User: How does an antibody grip a site made mostly of loops, where charged lysines lie among aromatic and aliphatic side chains? The target is an ASCH domain-containing protein from Gammaproteobacteria.

Target sequence: MIINGIEITKGLIVDKPWIDLILNGEKTWEMRTYSTKYRGQFALIEKGTGLIVGVSTLVDALNPLLPNELMLFFEKHRVDYKSQPELLKWNTPWVLDQSHRVTPTKYKHKQGAVIWVNL

Starting antibody Fv: VH: EVQLVQSGAEVKKPGSSVKVSCKASGYDFDEYAIHWVRQAPGQGLEWIGEILVFKGRTKYNQKFKDRATLTVDKSTSTAYMELSSLRSEDTAVYYCARTDIDDDGIAFDVWGQGTLVTVSS VL: DIQMTQSPSSVSASVGDRVTITCKASQSISKYLAWYQQKPGKSPKLLIYKTGYLASGVPSRFSDSGSGTDFTLTISSLQPEDFATYFCQQDASYPLTFGGGTKVEIK

Folding the sequences together gives this model.
Amino acid sequence: MIINGIEITKGLIVDKPWIDLILNGEKTWEMRTYSTKYRGQFALIEKGTGLIVGVSTLVDALNPLLPNELMLFFEKHRVDYKSQPELLKWNTPWVLDQSHRVTPTKYKHKQGAVIWVNL
Amino acid sequence: EVQLVQSGAEVKKPGSSVKVSCKASGYDFDEYAIHWVRQAPGQGLEWIGEILVFKGRTKYNQKFKDRATLTVDKSTSTAYMELSSLRSEDTAVYYCARTDIDDDGIAFDVWGQGTLVTVSS
Amino acid sequence: DIQMTQSPSSVSASVGDRVTITCKASQSISKYLAWYQQKPGKSPKLLIYKTGYLASGVPSRFSDSGSGTDFTLTISSLQPEDFATYFCQQDASYPLTFGGGTKVEIK
């Protein structure tokens, strides 16, 4: 799929409020349970809309952090682990760069369990 | 097609070890985690642990931490679970299952066919 | 560990019936719950994950609902191929834990 003149083949579904924080450049760590070997550009899909609303670049994946280490890096991940301890499973930072909004674009989501959406 | 194919049934004596294999095909083995789950006769499902294939990182249910060892061989796309110090209560069907990497959840979209391990004197 | 309690343990139903199965977590798991179907001698099959996300190839007569501690699986019109045992599974916290199962039998 071509977005802003760049072929984007992967998308990631992210929920509010974190997707807006990523798009505004305020959240630079996308917190996940697992690491990834993928590097490159991907589309940001707002959960529940069926719309691509932005693009980002995955530049690194860090080692999992301990709960006390997570508290030190709120400015990176923007997850309130104290109030939502069920989120502690998200301990692995995927480091993002060049996140920006695009004109919302419909994509066709295939039924099934999918982390990376193929575009 | 996407498959997880496990090694055959085993009969073991108490105190011995078993190593179950799980061969993956039809997908990129490195892009998934492999989990191990068992089901004893008349019992529910019990999670043993997971291995993140491309890093080899493991996490274990504390119940099994001292006895279970999860490994992978990327060259053959095969995951292994070894359980040592076997007891009669370890008699169960052992499953491997995969999880696509997901920030929102861990669910098992493909399962192996199961391996019956029987521990008896 | 988060304990998952399923009820009922079994239900007898006829083709066409609406079947509801419940799953209760010992603490909040938000929406981090999956449902599996298991037929005798077969591996479990994923039906629904993260509450509300239907797995590939699963008929729309399967749905679930819930958040926090109380969850339901609903089969809107039971079909002959739906007679099986159903399990819930939480993934909010390690270790991953399963409910005890609900067997759906023909009346």

Reply: It has to cover nonpolar surface while finding partners for polar groups that lose their water. The starting heavy chain (HC) surrounds target Y34 and reaches target K37, while the light chain (LC) meets target K89. Numbering is sequential along each chain. All structures and outcomes here are computed from the modelled interface, not measured.

User: What does the first trial, HC F54K/R57Q, do?

Reply: It reduces predicted binding. In the starting CDR-H2, F54 lies against target S35, T36 and K37, and R57 against target P64. The variant has no reliable pose. Losing the ring or bringing a lysine near target K37 may hurt, but the two swaps cannot be judged separately.

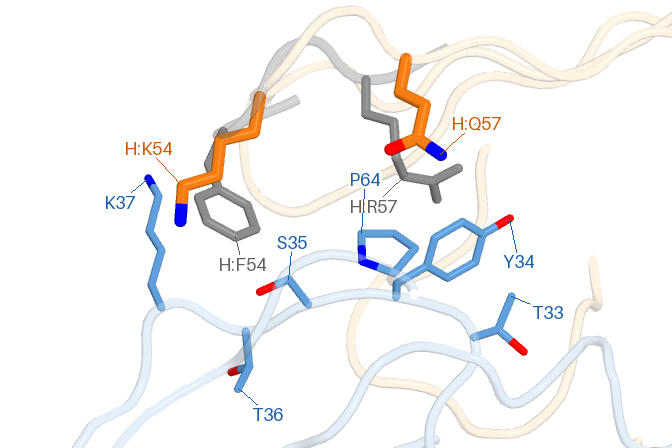
HC F54K/R57Q near target T33 through K37 and P64, with old side chains gray, new ones orange and target residues blue. Each close-up shows one of several predicted models, with close polar atoms joined by dashes; some don't hold up in repeat predictions, and the text doesn't count them.

User: And HC F54N with LC S56A?

Reply: This pair ranks worse than the start, and the model cannot place it confidently. LC S56, in CDR-L2, only grazes target Q111, so trading the broad HC F54 ring for a small amide is the likelier cause, though it is not isolated.

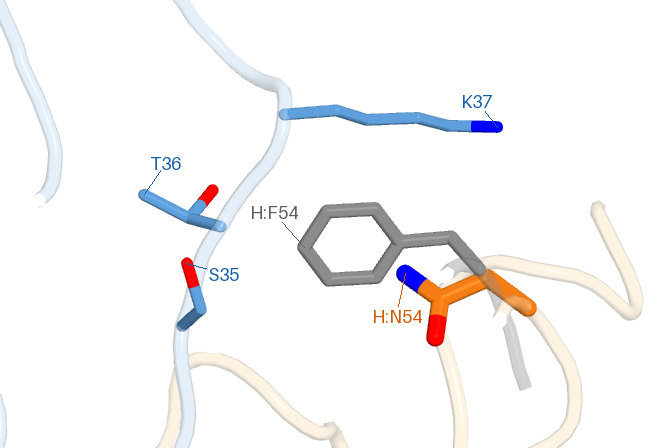
HC F54N beside target S35, T36 and K37.

User: What about HC E50T?

Reply: By the model, it is less likely to bind. This CDR-H2 glutamate rests against target Y34 and hydrogen-bonds to it. No dependable pose emerges with threonine, which is probably too short to do the same.

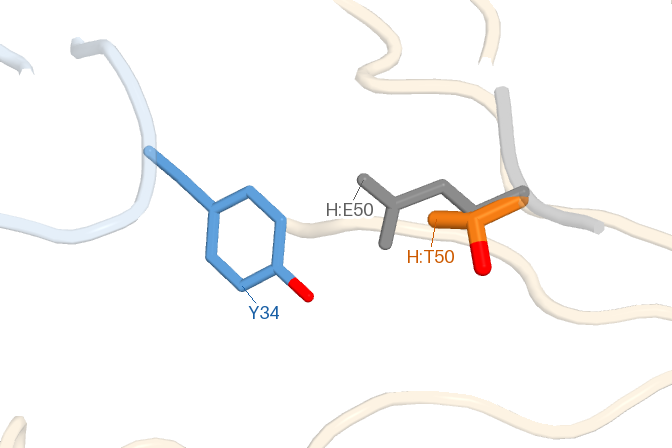
HC E50T beside target Y34.

User: How does HC I101W fare?

Reply: Predicted binding is essentially unchanged, so the start remains the working design. In CDR-H3, isoleucine touches target Y34 and I115, whereas tryptophan keeps only I115. HC Y32 gains contact with target V114, perhaps offsetting the loss.

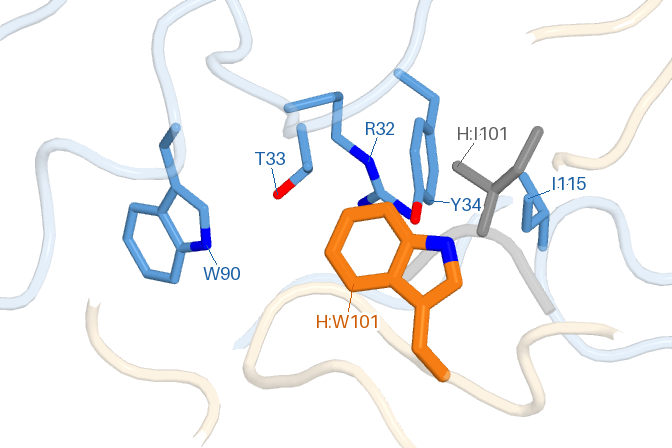
HC I101W near target Y34 and I115, with the old binder laid onto the new pose.

User: What happens with HC A33R?

Reply: It ranks worse. The CDR-H1 alanine sits against target Y34, and the arginine variant finds no convincing pose. A long, charged side chain may not fit among the residues crowding that ring.

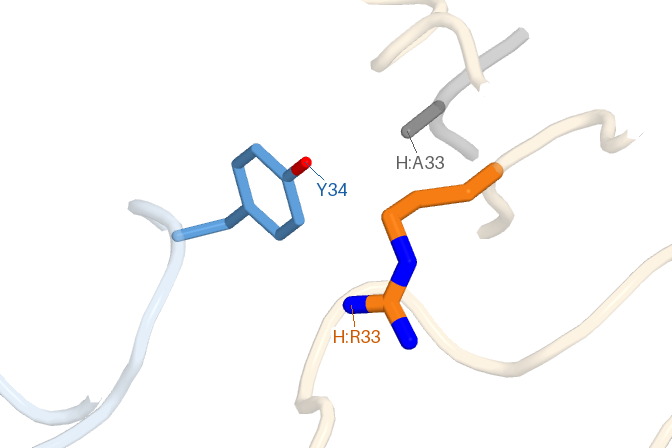
HC A33R beside target Y34.

User: And HC E50L together with LC S56L?

Reply: Predicted binding falls, with no trustworthy pose to inspect. Leucine cannot make the glutamate's hydrogen bond to target Y34. The LC swap near target Q111 may contribute, but this trial and HC E50T both fit a need for that bond.

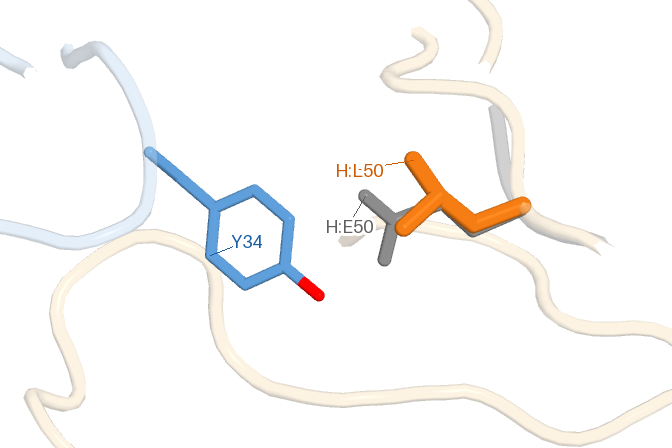
HC E50L beside target Y34.

User: What does LC D91R do?

Reply: The model makes it less likely to bind. The CDR-L3 aspartate holds target K89 through a salt bridge and a backbone hydrogen bond. Arginine would put positive charge beside that lysine, which may explain why its pose is uncertain.

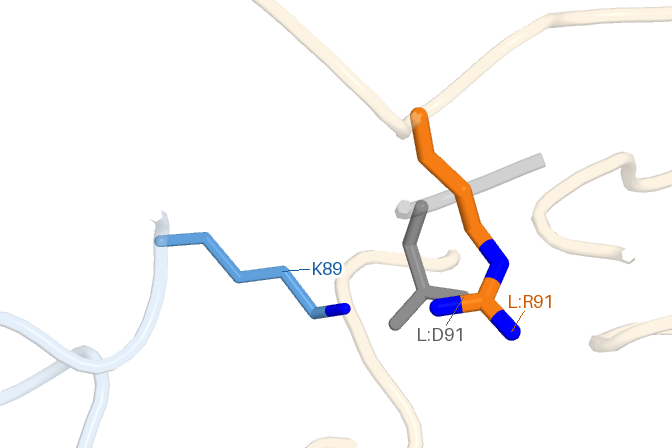
LC D91R beside target K89.

User: How about HC D30W?

Reply: Predicted binding is reduced. This CDR-H1 aspartate lies against target K37 and forms a salt bridge with it. Tryptophan yields no reliable pose, suggesting that extra surface cannot replace the charge pairing.

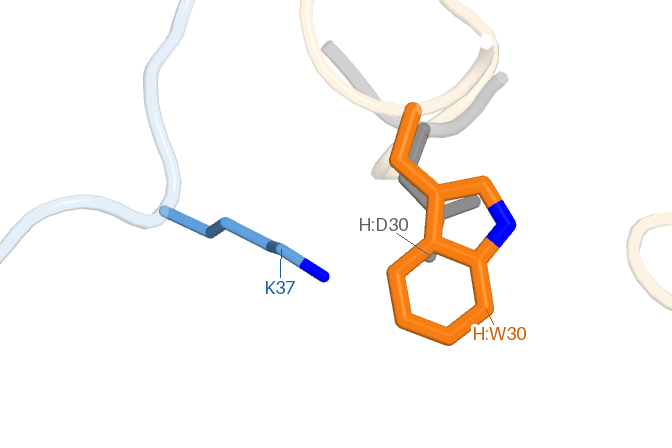
HC D30W beside target K37.

User: What comes of HC F54W?

Reply: It ranks about level and is not kept. Tryptophan covers target S35, T36 and K37 as phenylalanine does, while HC L52 loses touch with target S35. Taken with the lysine and asparagine trials, this suggests that an aromatic face suits this stretch of loop.

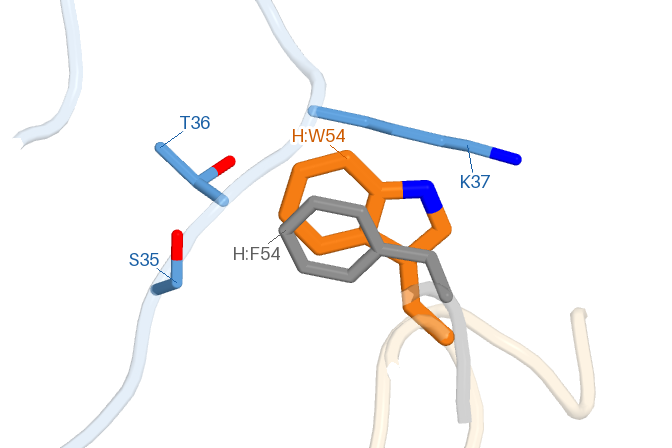
HC F54W beside target S35, T36 and K37.

User: And LC L54I?

Reply: Predicted binding stays about the same, and the start is still the working design. Neither side chain at this CDR-L2 position contacts the target consistently. Elsewhere, target R32 gains a backbone hydrogen bond with HC D102 and loses its packing against HC D103.

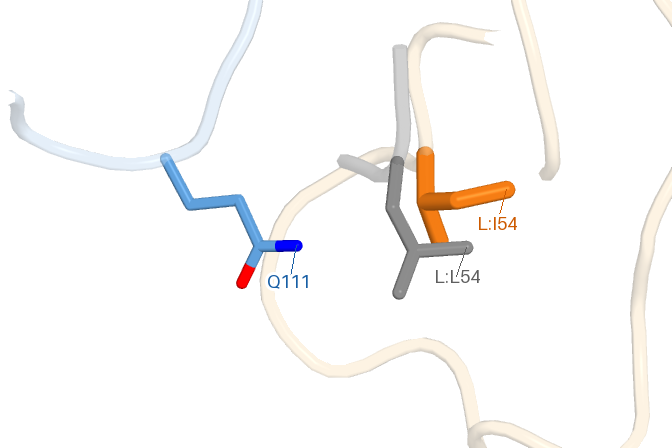
LC L54I with target Q111.

User: What does HC A33V give?

Reply: Predicted binding improves, and this becomes the working design. Valine touches target Y34 as alanine does, while that tyrosine exchanges a hydrogen bond with HC H35 for one with LC Y94. A little more nonpolar bulk plausibly fits the ring more snugly, where arginine seems too long or too polar.

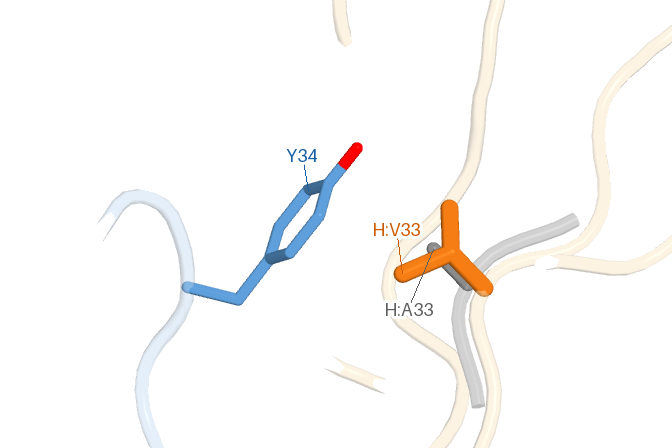
HC A33V beside target Y34.

User: How does HC D102N with LC Y94W compare with that?

Reply: The pair ranks better, and both swaps carry forward. In CDR-H3, the aspartate touches target I115, whereas asparagine lies against target W116 and makes a backbone hydrogen bond to target R32. In CDR-L3, tryptophan gives up the tyrosine's hydrogen bond to target Y34 but rests on target T33 and K89. Removing a charge near nonpolar residues could help, as could the broader ring, but this trial cannot divide the credit.

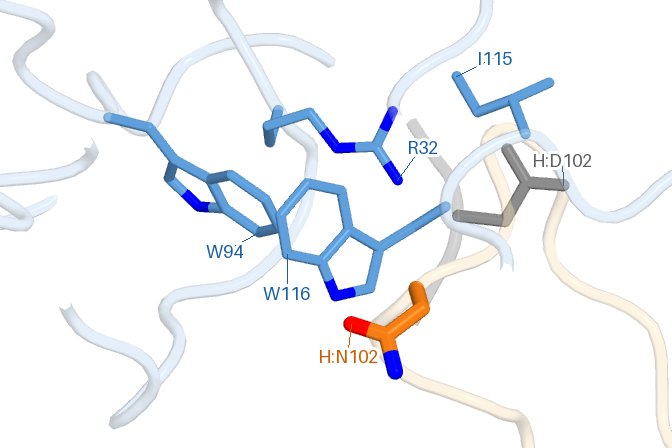
HC D102N among target R32, W94, I115 and W116.

User: What about LC Y49L?

Reply: It is about as likely to bind, by the model, so tyrosine stays. At this framework position, leucine keeps the contact with target A113 but loses the hydrogen bond to its backbone. That bond apparently adds little.

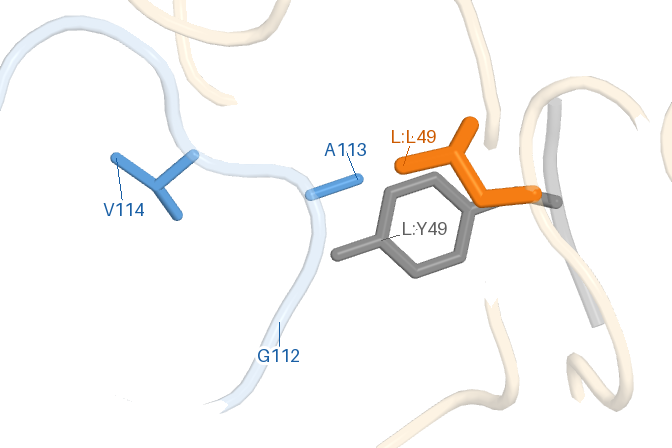
LC Y49L near target G112, A113 and V114.

User: And HC D103K?

Reply: By the model, it is more likely to bind, and it joins the working design. The CDR-H3 aspartate only brushes target R32, A113 and V114, and lysine is similarly loose against target A113, V114 and I115, so direct contacts explain little. However, HC N102 trades its bond to target R32 for hydrogen bonds to the backbone of target I115 and W116, and HC R57 gains contact with target N63. The swap may act by letting the loop settle differently.

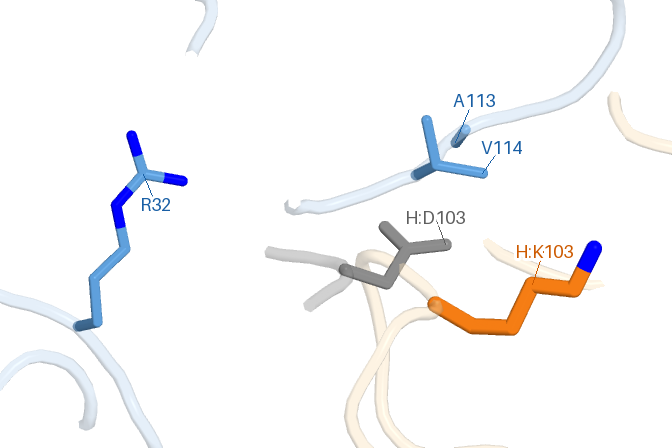
HC D103K near target R32, A113 and V114.

User: What does LC S30G change?

Reply: The ranking hardly moves, and the swap is dropped. In the working design this CDR-L1 serine has no persistent target contact, and glycine merely skims target E86, so little seems to be at stake.

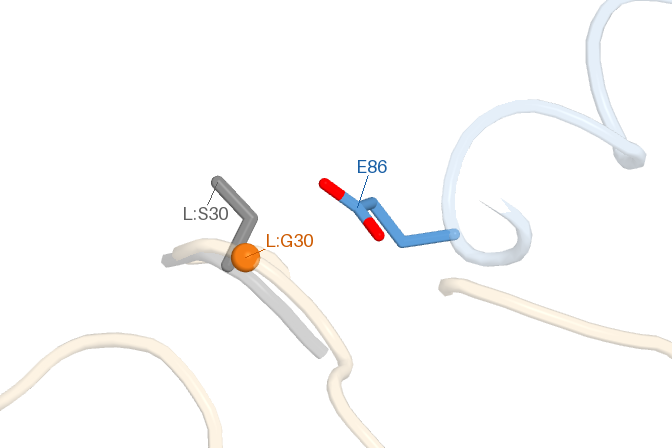
LC S30G near target E86.

User: Which design comes out best overall?

Reply: The one carrying HC A33V/D102N/D103K and LC Y94W. It ranks far better than the start, and its interface is predicted with confidence.

Its sequence is: VH: EVQLVQSGAEVKKPGSSVKVSCKASGYDFDEYVIHWVRQAPGQGLEWIGEILVFKGRTKYNQKFKDRATLTVDKSTSTAYMELSSLRSEDTAVYYCARTDINKDGIAFDVWGQGTLVTVSS VL: DIQMTQSPSSVSASVGDRVTITCKASQSISKYLAWYQQKPGKSPKLLIYKTGYLASGVPSRFSDSGSGTDFTLTISSLQPEDFATYFCQQDASWPLTFGGGTKVEIK

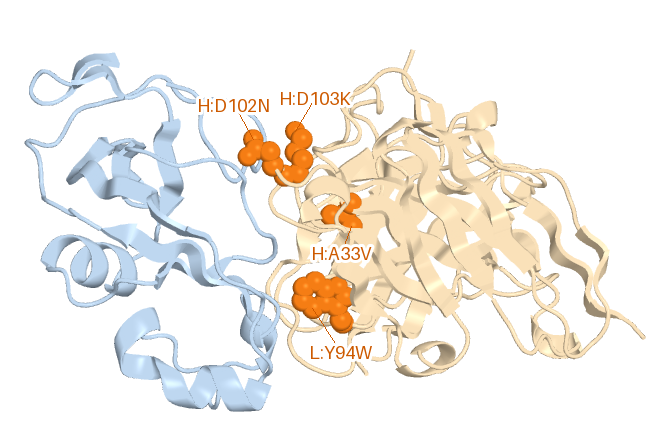
The whole final complex, with the target pale blue, the binder pale orange and side chains that differ from the start as orange spheres.

User: So what does this target want from a binder?

Reply: The predictions favor a close, largely nonpolar pocket around target Y34, built from HC V33, L52, I101 and I106, with HC E50 supplying a hydrogen bond. They favor acidic partners for the lysines: HC D30 and E31 for target K37, and LC D91 for target K89. Aromatic faces add cover, with phenylalanine or tryptophan at HC 54 over target S35 through K37, and LC Y32 and W94 against target K89.

Along target A113 through W116, the favored CDR-H3 hydrogen-bonds to the backbone through HC N102 and D104, with lysine preferred to aspartate between them. The support for HC N102 and LC W94 comes only as a pair.

By these predictions, the things to avoid are a long, charged residue at HC 33, loss of the glutamate at HC 50, loss of the acid at HC 30 or LC 91, and probably a polar, nonaromatic residue at HC 54.